# Designing a minibinder against a bacterial protein-tyrosine-phosphatase

The target is a bacterial protein-tyrosine-phosphatase.

Target sequence: MSAPIRILAICVHNSARSQMAEWYLNQFGEGRLAVESAGLEPGVINPLVIEVMREEGVDLSGKPTNGVFDFYRQGRLYDYVLTVCTAEQEARCPLFPGVVRRLHWDLEDPSRVTGSHEEKLEKVRRIRDDIRERAQTLAASLLAGKAAGRVQADAEKAPL

Starting binder: NLSDKEIERLLKKEFREMGVPESAEAYRLFKRYSAGADRRDAAMREFIREFLSFHKAYLAYLQ

This is the structural model for those sequences.
Amino acid sequence: MSAPIRILAICVHNSARSQMAEWYLNQFGEGRLAVESAGLEPGVINPLVIEVMREEGVDLSGKPTNGVFDFYRQGRLYDYVLTVCTAEQEARCPLFPGVVRRLHWDLEDPSRVTGSHEEKLEKVRRIRDDIRERAQTLAASLLAGKAAGRVQADAEKAPL
Amino acid sequence: NLSDKEIERLLKKEFREMGVPESAEAYRLFKRYSAGADRRDAAMREFIREFLSFHKAYLAYLQ
Repeated sequence: MSAPIRILAICVHNSARSQMAEWYLNQFGEGRLAVESAGLEPGVINPLVIEVMREEGVDLSGKPTNGVFDFYRQGRLYDYVLTVCTAEQEARCPLFPGVVRRLHWDLEDPSRVTGSHEEKLEKVRRIRDDIRERAQTLAASLLAGKAAGRVQADAEKAPL
Repeated sequence: NLSDKEIERLLKKEFREMGVPESAEAYRLFKRYSAGADRRDAAMREFIREFLSFHKAYLAYLQ
């Protein structure tokens, strides 16, 4: 029985992108990934995110948000950290320590979409779909025993 | 090069002296972090620097 790969998904508020990333990575991880999410300034889950996730049969209403500093104080450690914010936001984030590899998805902020309710919903739906596709690809790569972008044979043979 | 037990002891000591959270998983993660490194002492210093840097951000957050 092998321990799952631990992943922390981080955005600013843990209200949208990191929540969706957490859910999809856990689903595609098939019990072999243990994914949590947190934010620098934890808030509440974005109502548009709740709505688009319900289209996928997922109910995030009432799910709490978490703080990265609370997780740090608790001594939590991860194999991977995935930042799911804009490149500008990521550049300002302190780096959660002790991870094997850091990954970044440059994703538009759902809280800043504009337009009518239907236009906002369409924009958030596109962000959700992007996250779902990226999560599926990443989970498949990790379950094959390699990080994305490595030659699989080399990574499998190189522990010291 | 230091043995695995020496590295574990030194990491525990450094974490305690810095006042950062200590975790049994830190040694396991350091071994993975440093896989393929030519110099384990340099890798250990960088690993510790990451914790110190984030700990400073944590202390600022508490203010």

Every structure here is computed, and every statement about binding rests on a prediction of the interface rather than a measurement.

## Helix 2, the loops and the middle of helix 3

Trial 1 makes two mutations in the binder, Ala24Pro in helix 2 and Arg40Gly in a loop. Neither original residue touches the target steadily. The variant is predicted to bind worse than the reference, meaning the best design so far, which changes only when a trial improves on it. The new residues also lack steady contacts, yet the binder docks differently. Proline restricts a backbone and glycine loosens it, so either could act through the binder's shape.

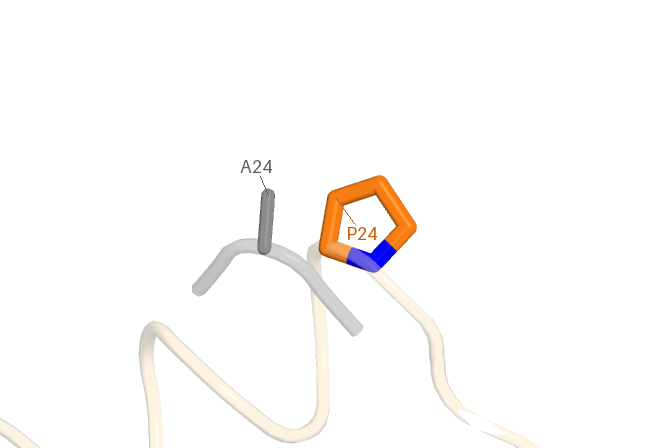
Ala24Pro, with the old binder laid onto the new pose; old side chains are gray, new ones orange and target residues blue, though none is close enough to draw here. Only one of the repeated predictions is pictured each time, with dashes for its possible hydrogen bonds; some don't hold up in repeat predictions, and the text doesn't count them.

Trial 2 combines Glu25Lys in helix 2 with Phe54Glu in helix 3. Glu25 grazes target Leu77, while Phe54 nestles among target Phe69, Tyr72, Pro94, Leu95, Phe96 and Pro97. The pair is predicted to be very harmful, and no reliable complex emerges. Burying a charge in that hydrophobic pocket is a likely cause, although the two mutations are not separated.

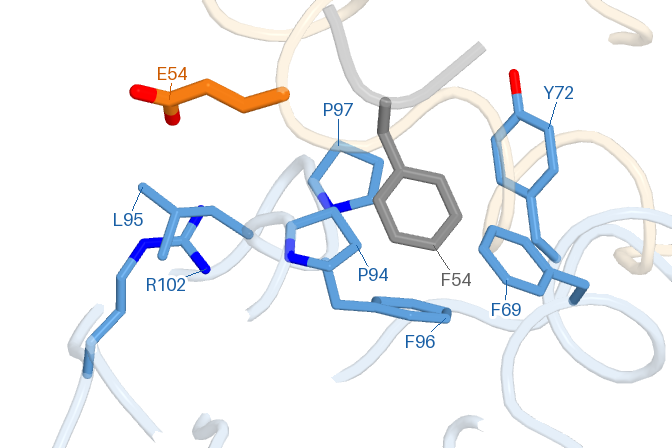
Phe54Glu, laid onto the earlier pose, with target Phe69, Tyr72, Pro94 to Pro97 and Arg102.

Trial 3, Ser23Lys, changes a loop residue that rests against target Leu77. It is predicted to be harmless but no help, and is not kept. The lysine only brushes target Gly75. Binder Leu29 picks up target Gly98 while binder Arg32 loses target Val100, which suggests an even trade at the rim.

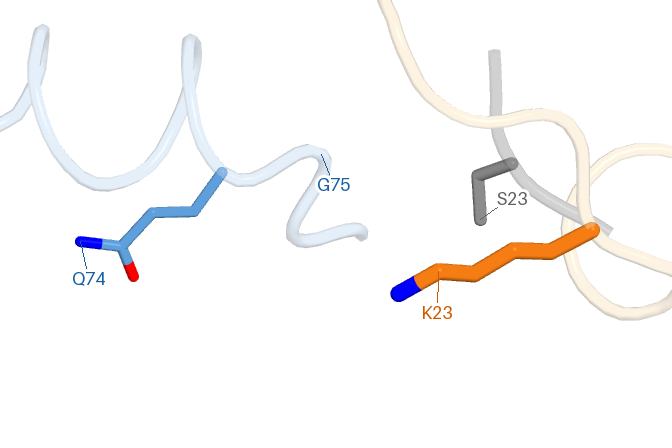
Ser23Lys near target Gln74 and Gly75, with the old binder laid onto the new pose.

Trial 4 pairs Arg28Pro with Phe54Lys. Arg28, in helix 2, forms a salt bridge with target Asp79, and Phe54 occupies the hydrophobic pocket. Predicted binding is far worse, and the binder cannot be placed with confidence. Either mutation could be responsible: proline cannot make the salt bridge and may break the helix, while lysine brings a charge to a nonpolar surface.

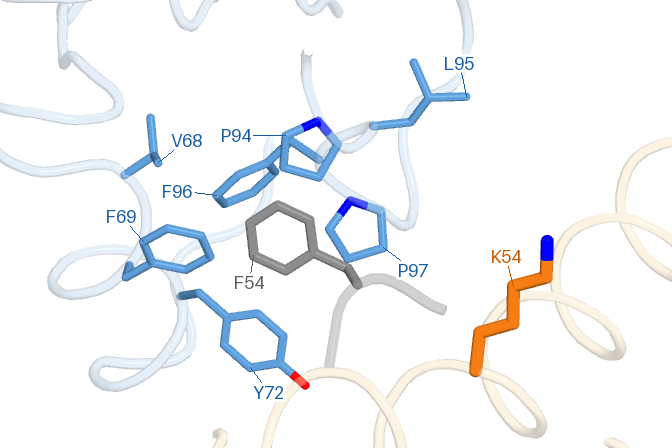
Phe54Lys, laid onto the earlier pose, with target Val68, Phe69, Tyr72 and Pro94 to Pro97.

Trial 5 makes Ala26Val in helix 2 and His55Tyr in helix 3. Ala26 lightly touches target Leu77, and His55 both leans on and hydrogen-bonds to target Tyr72. This variant is predicted to bind much worse. There is no dependable pose to inspect, but both replacements are larger, so crowding is a possible reason.

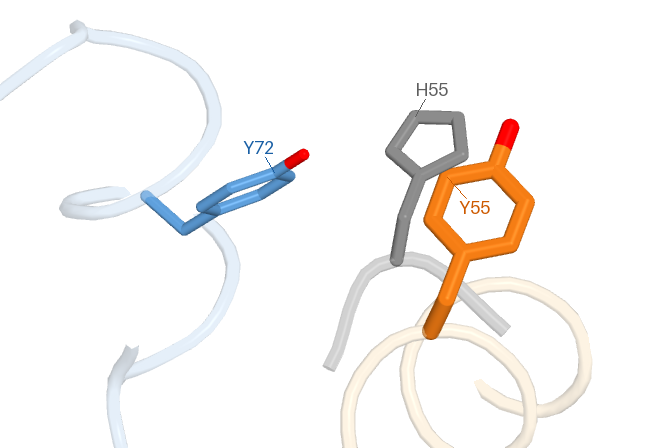
His55Tyr with target Tyr72.

## Positions behind the contact surface

Trial 6 introduces Leu11Phe in helix 1, where the leucine has no lasting contact with the target. The mutation is predicted to be very helpful, and the variant becomes the reference. Phe11 makes no steady contact either, but the pose shifts. Binder Leu29 moves from target Leu77 and Tyr78 onto Tyr72 and Arg73. Binder Arg32 stops packing against target Asp79 and gains a hydrogen bond to the backbone of target Gly75. The larger ring may alter how the binder's helices fit together, presenting helix 2 more favorably.

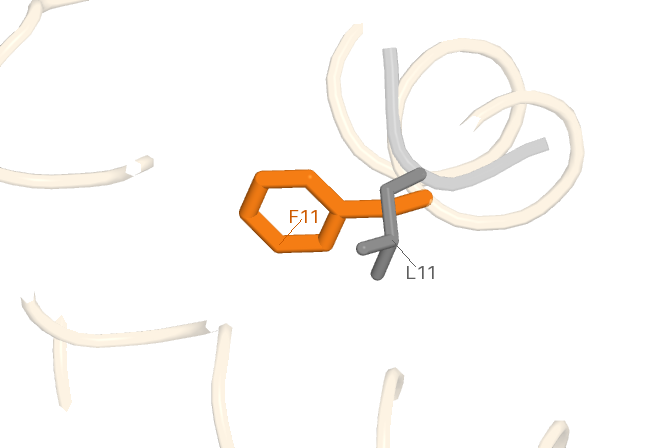
Leu11Phe, with the old binder laid onto the new pose and no target residue near enough to draw.

Trial 7 tests Arg40Gly alone, at a loop position that still has no steady target partner. It is predicted to be strongly harmful, leaving the docking uncertain. Interface contacts do not explain this; perhaps glycine makes the link between helices 2 and 3 too flexible.

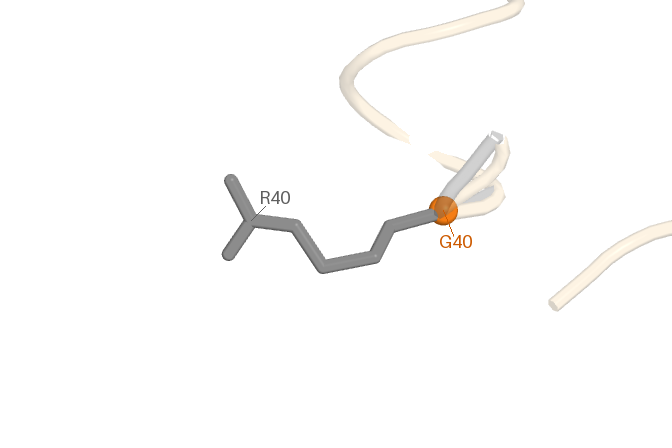
Arg40Gly, laid onto the earlier pose, with no target residue in drawing range.

Trial 8 makes Asp41Glu and Ser53Ala in helix 3, where neither original residue holds a target contact. Together they are predicted to make binding far worse. The new side chains gain no steady contacts, but the pose shifts. Binder Leu29 leaves target Tyr72 and Arg73 for Leu77, and binder Arg32 loses its hydrogen bond to target Gly75. Binder Glu25 gains a salt bridge to target Arg6 and packing against target Leu77, apparently too little compensation. This partial reversal of trial 6 suggests that the placement of helix 2 matters.

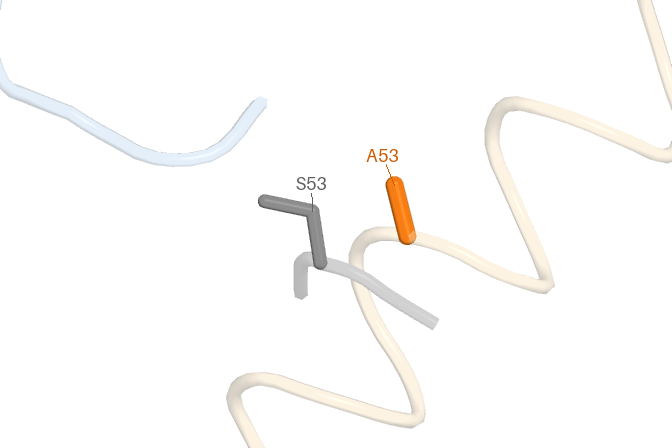
Ser53Ala, with no target residue close enough to show.

## The aromatic face of helix 3

Trial 9 combines Phe54Leu and Tyr58Leu. In this reference, Phe54 touches target Val68 as well as its earlier pocket partners, and Tyr58 lies against target Phe69, Tyr72 and Arg73. The double mutant is predicted to bind far worse. Leu58 keeps the same partners, but Leu54 reaches only target Phe96 and Pro97. Binder Glu50 and Ala57 also lose their packing against target Leu95 and Pro94, respectively. The smaller side chains probably fill the surface less well, and new salt bridges from binder Glu25 and Glu50 to target Arg73 and Arg102 do not appear to make up for it.

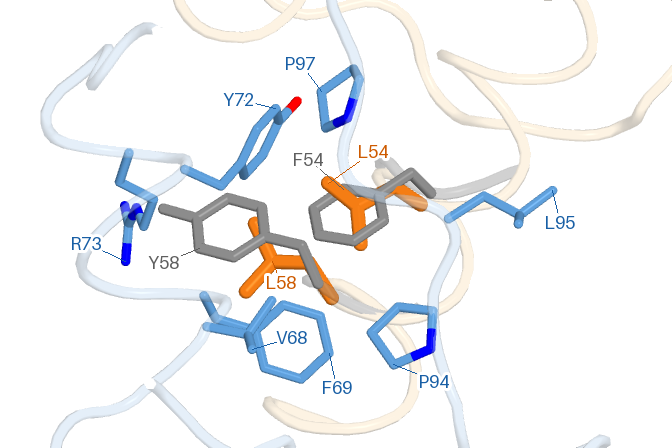
Phe54Leu and Tyr58Leu with target Val68, Phe69, Tyr72, Arg73, Pro94, Leu95 and Pro97.

Trial 10 makes Phe51Tyr and Tyr58Lys. Phe51 sits against target Tyr72 and Pro97, and Tyr58 covers target Phe69, Tyr72 and Arg73. The prediction is for much worse binding. Of these target partners, Tyr51 retains only Tyr72, while Lys58 packs only against Phe69 and brings its positive charge near Arg73. Binder His55 loses its hydrogen bond, and binder Tyr61 moves from target Phe69 to Leu40. Lost packing and charge repulsion may both contribute.

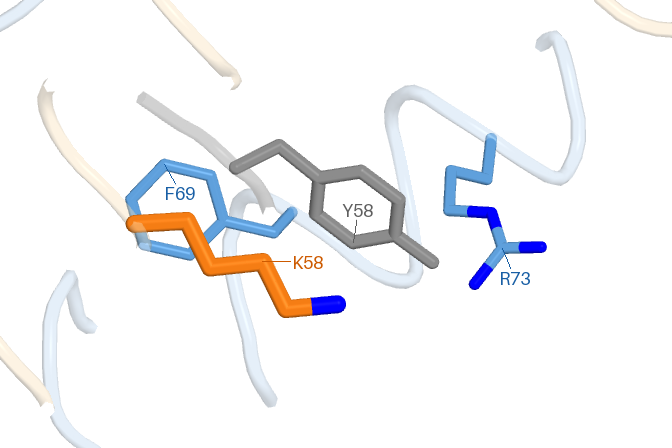
Tyr58Lys with target Phe69 and Arg73, the old binder laid onto the new pose.

## Helices 1 and 2 away from the target

Trial 11 joins Phe15Met in helix 1 with Ala24Pro in helix 2. Neither original residue meets the target consistently. The pair is predicted to be helpful, and both mutations join Leu11Phe in the reference. Neither new residue makes a steady contact, so the interface offers no explanation. Methionine might adjust internal packing, or proline might stiffen the start of helix 2. Ala24Pro also appears in the poorer variant of trial 1, but neither trial isolates its effect.

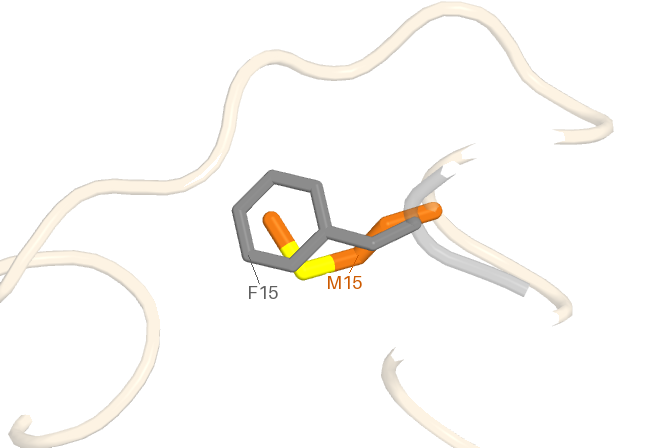
Phe15Met, with no target residue near enough to draw.

## The hydrophobic pocket and its rim

Trial 12 adds a hydroxyl to each of two rings through Phe51Tyr and Phe54Tyr. Phe51 contacts target Tyr72 and Pro97, and Phe54 fills the pocket. These small additions are predicted to be very harmful, and no trustworthy pose results. A buried hydroxyl needs both room and a hydrogen-bond partner, which one or both sites may lack.

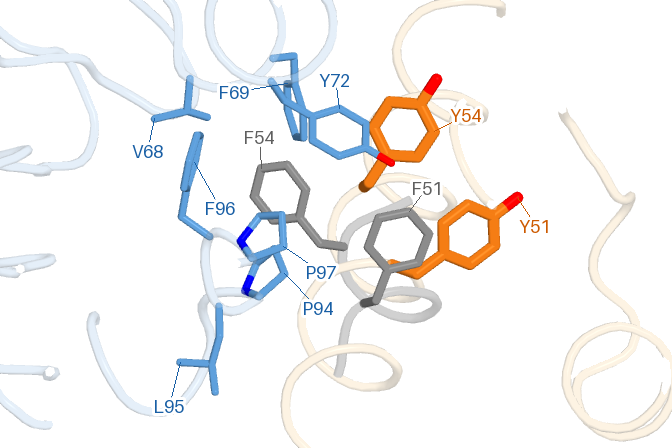
Phe51Tyr and Phe54Tyr, laid onto the earlier pose, with target Val68, Phe69, Tyr72 and Pro94 to Pro97.

Trial 13, Glu50Gln, removes the charge from a helix 3 residue lying against target Leu95. Predicted binding is about the same, and the reference keeps glutamate. Glutamine makes the same contact, suggesting that shape matters more than charge here.

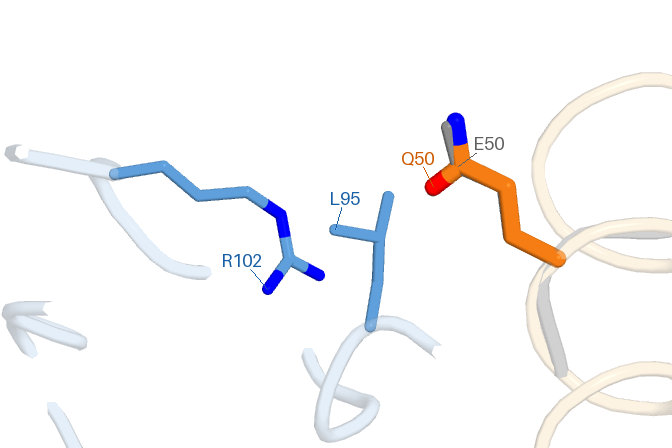
Glu50Gln with target Leu95 and Arg102.

Trial 14 pairs Phe54Leu with Ala57Gly. Phe54 sits in the pocket, and Ala57, one helical turn along, touches target Phe69 and Pro94. The variant is predicted to bind far worse, with no well-defined placement on the target. Both mutations remove nonpolar surface and glycine tends to weaken a helix, so either or both could explain the loss.

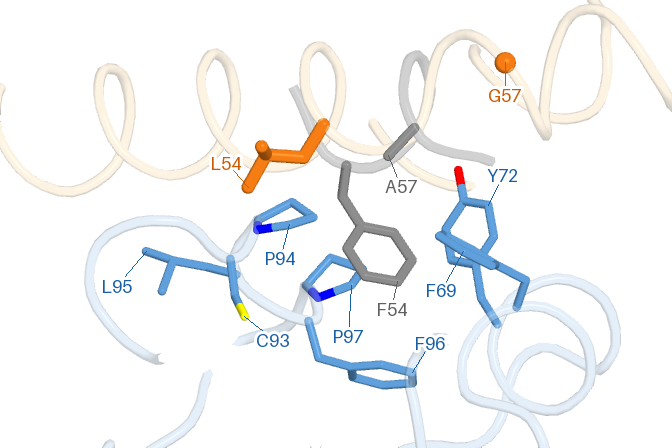
Phe54Leu and Ala57Gly, laid onto the earlier pose, with target Phe69, Tyr72 and Cys93 to Pro97.

Trial 15 tests Tyr58Lys by itself, replacing the ring that lies across target Phe69, Tyr72 and Arg73. It is predicted to be highly harmful. Lysine still reaches the same residues, but binder Tyr33 and Phe47 lose target Gly98, and binder Phe54 loses target Val68, while binder Tyr61 gains target Glu41. A flexible, positive chain is probably a poor substitute for a flat ring beside aromatic residues and an arginine. Keeping the same neighbors need not mean keeping the same fit.

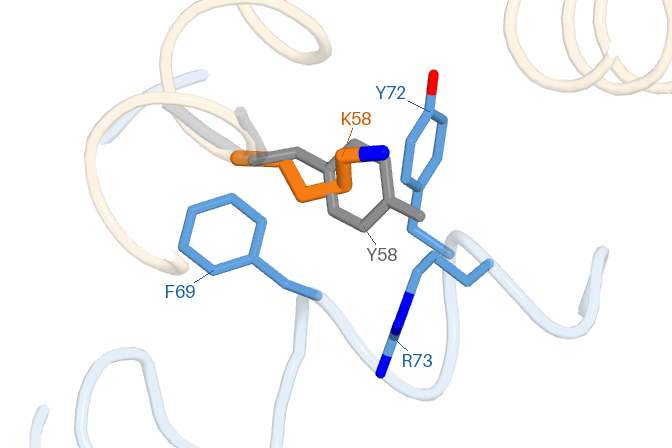
Tyr58Lys with target Phe69, Tyr72 and Arg73.

Trial 16 makes His55Met, at the residue that rests on target Tyr72 and hydrogen-bonds to it. Much worse binding is predicted. Methionine finds no steady contact, and the binder adopts a different pose. Histidine's compact, polar ring likely helps set the binder's position, a reading also consistent with the tyrosine variant in trial 5.

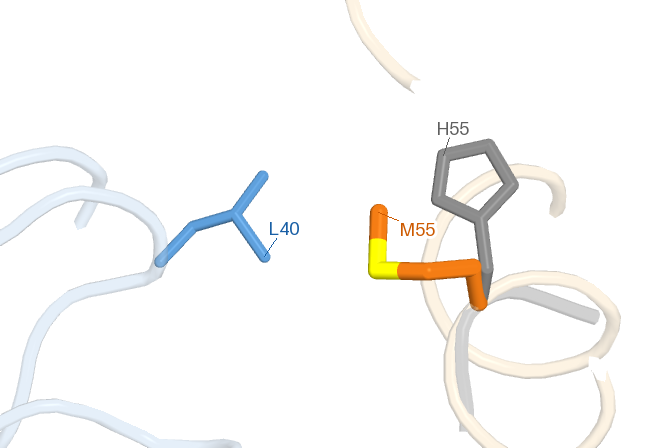
His55Met with target Leu40, the old binder laid onto the new pose.

Trial 17, Phe54Trp, enlarges the ring surrounded by target Val68, Phe69, Tyr72 and Pro94 to Pro97. The mutant is predicted to bind far worse. In its different pose, tryptophan gains target Leu40 but loses target Pro94, Leu95 and Phe96. The indole seems too large to sit as phenylalanine does.

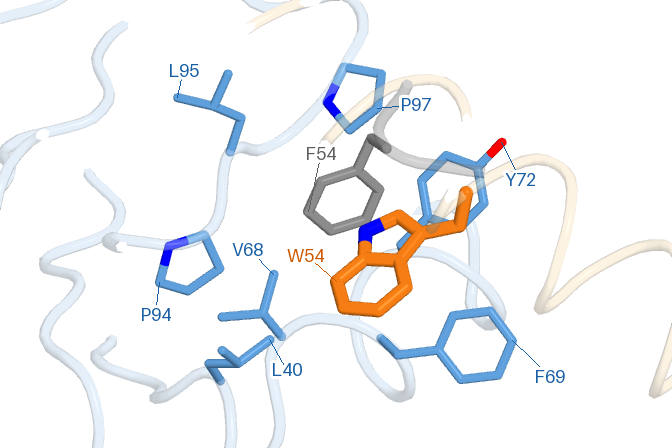
Phe54Trp with target Leu40, Val68, Phe69, Tyr72, Pro94, Leu95 and Pro97.

## The whole interface

The best design is the reference from trial 11, carrying Leu11Phe, Phe15Met and Ala24Pro. It is predicted to bind far better than the start, with a confidently modelled interface, although none of these mutations makes a steady target contact.

Final binder: NLSDKEIERLFKKEMREMGVPESPEAYRLFKRYSAGADRRDAAMREFIREFLSFHKAYLAYLQ

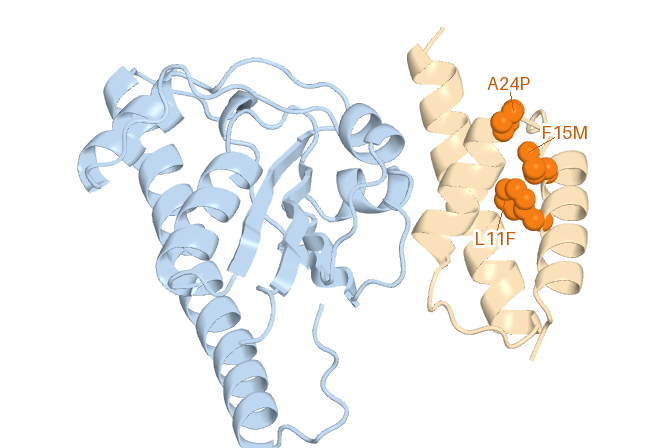
The final complex, with the target pale blue, the binder pale orange and the side chains that differ from the start as orange spheres.

The predictions favor a binder that lays a largely aromatic helix across target Phe69, Tyr72 and the loop from Pro94 to Gly98. At the center, binder position 54 favors phenylalanine. Tryptophan alone fares far worse, as does every combination carrying leucine, tyrosine or a charge there. Around it, the models favor a hydrogen-bonding histidine at 55 and a tyrosine ring at 58. Binder Phe47, Phe51, Ala57 and Tyr61 complete this face, though none is tested alone, and position 50 accepts glutamate or glutamine.

On helix 2, the favored arrangement puts binder Leu29 against target Tyr72 and Arg73, and binder Arg32 against the backbone of target Gly75. Binder Tyr33 packs between the target's Gly75 to Leu77 and Phe96 to Gly98 loops and hydrogen-bonds to the backbone of target Tyr72 and Arg76.

The predictions argue against lysine at binder position 58, methionine at 55 and glycine at 40, and against exchanging aromatic packing for peripheral salt bridges. They favor preserving the contact face and tuning the residues behind it, as with phenylalanine at 11, while checking that even conservative mutations leave helix 2 in place.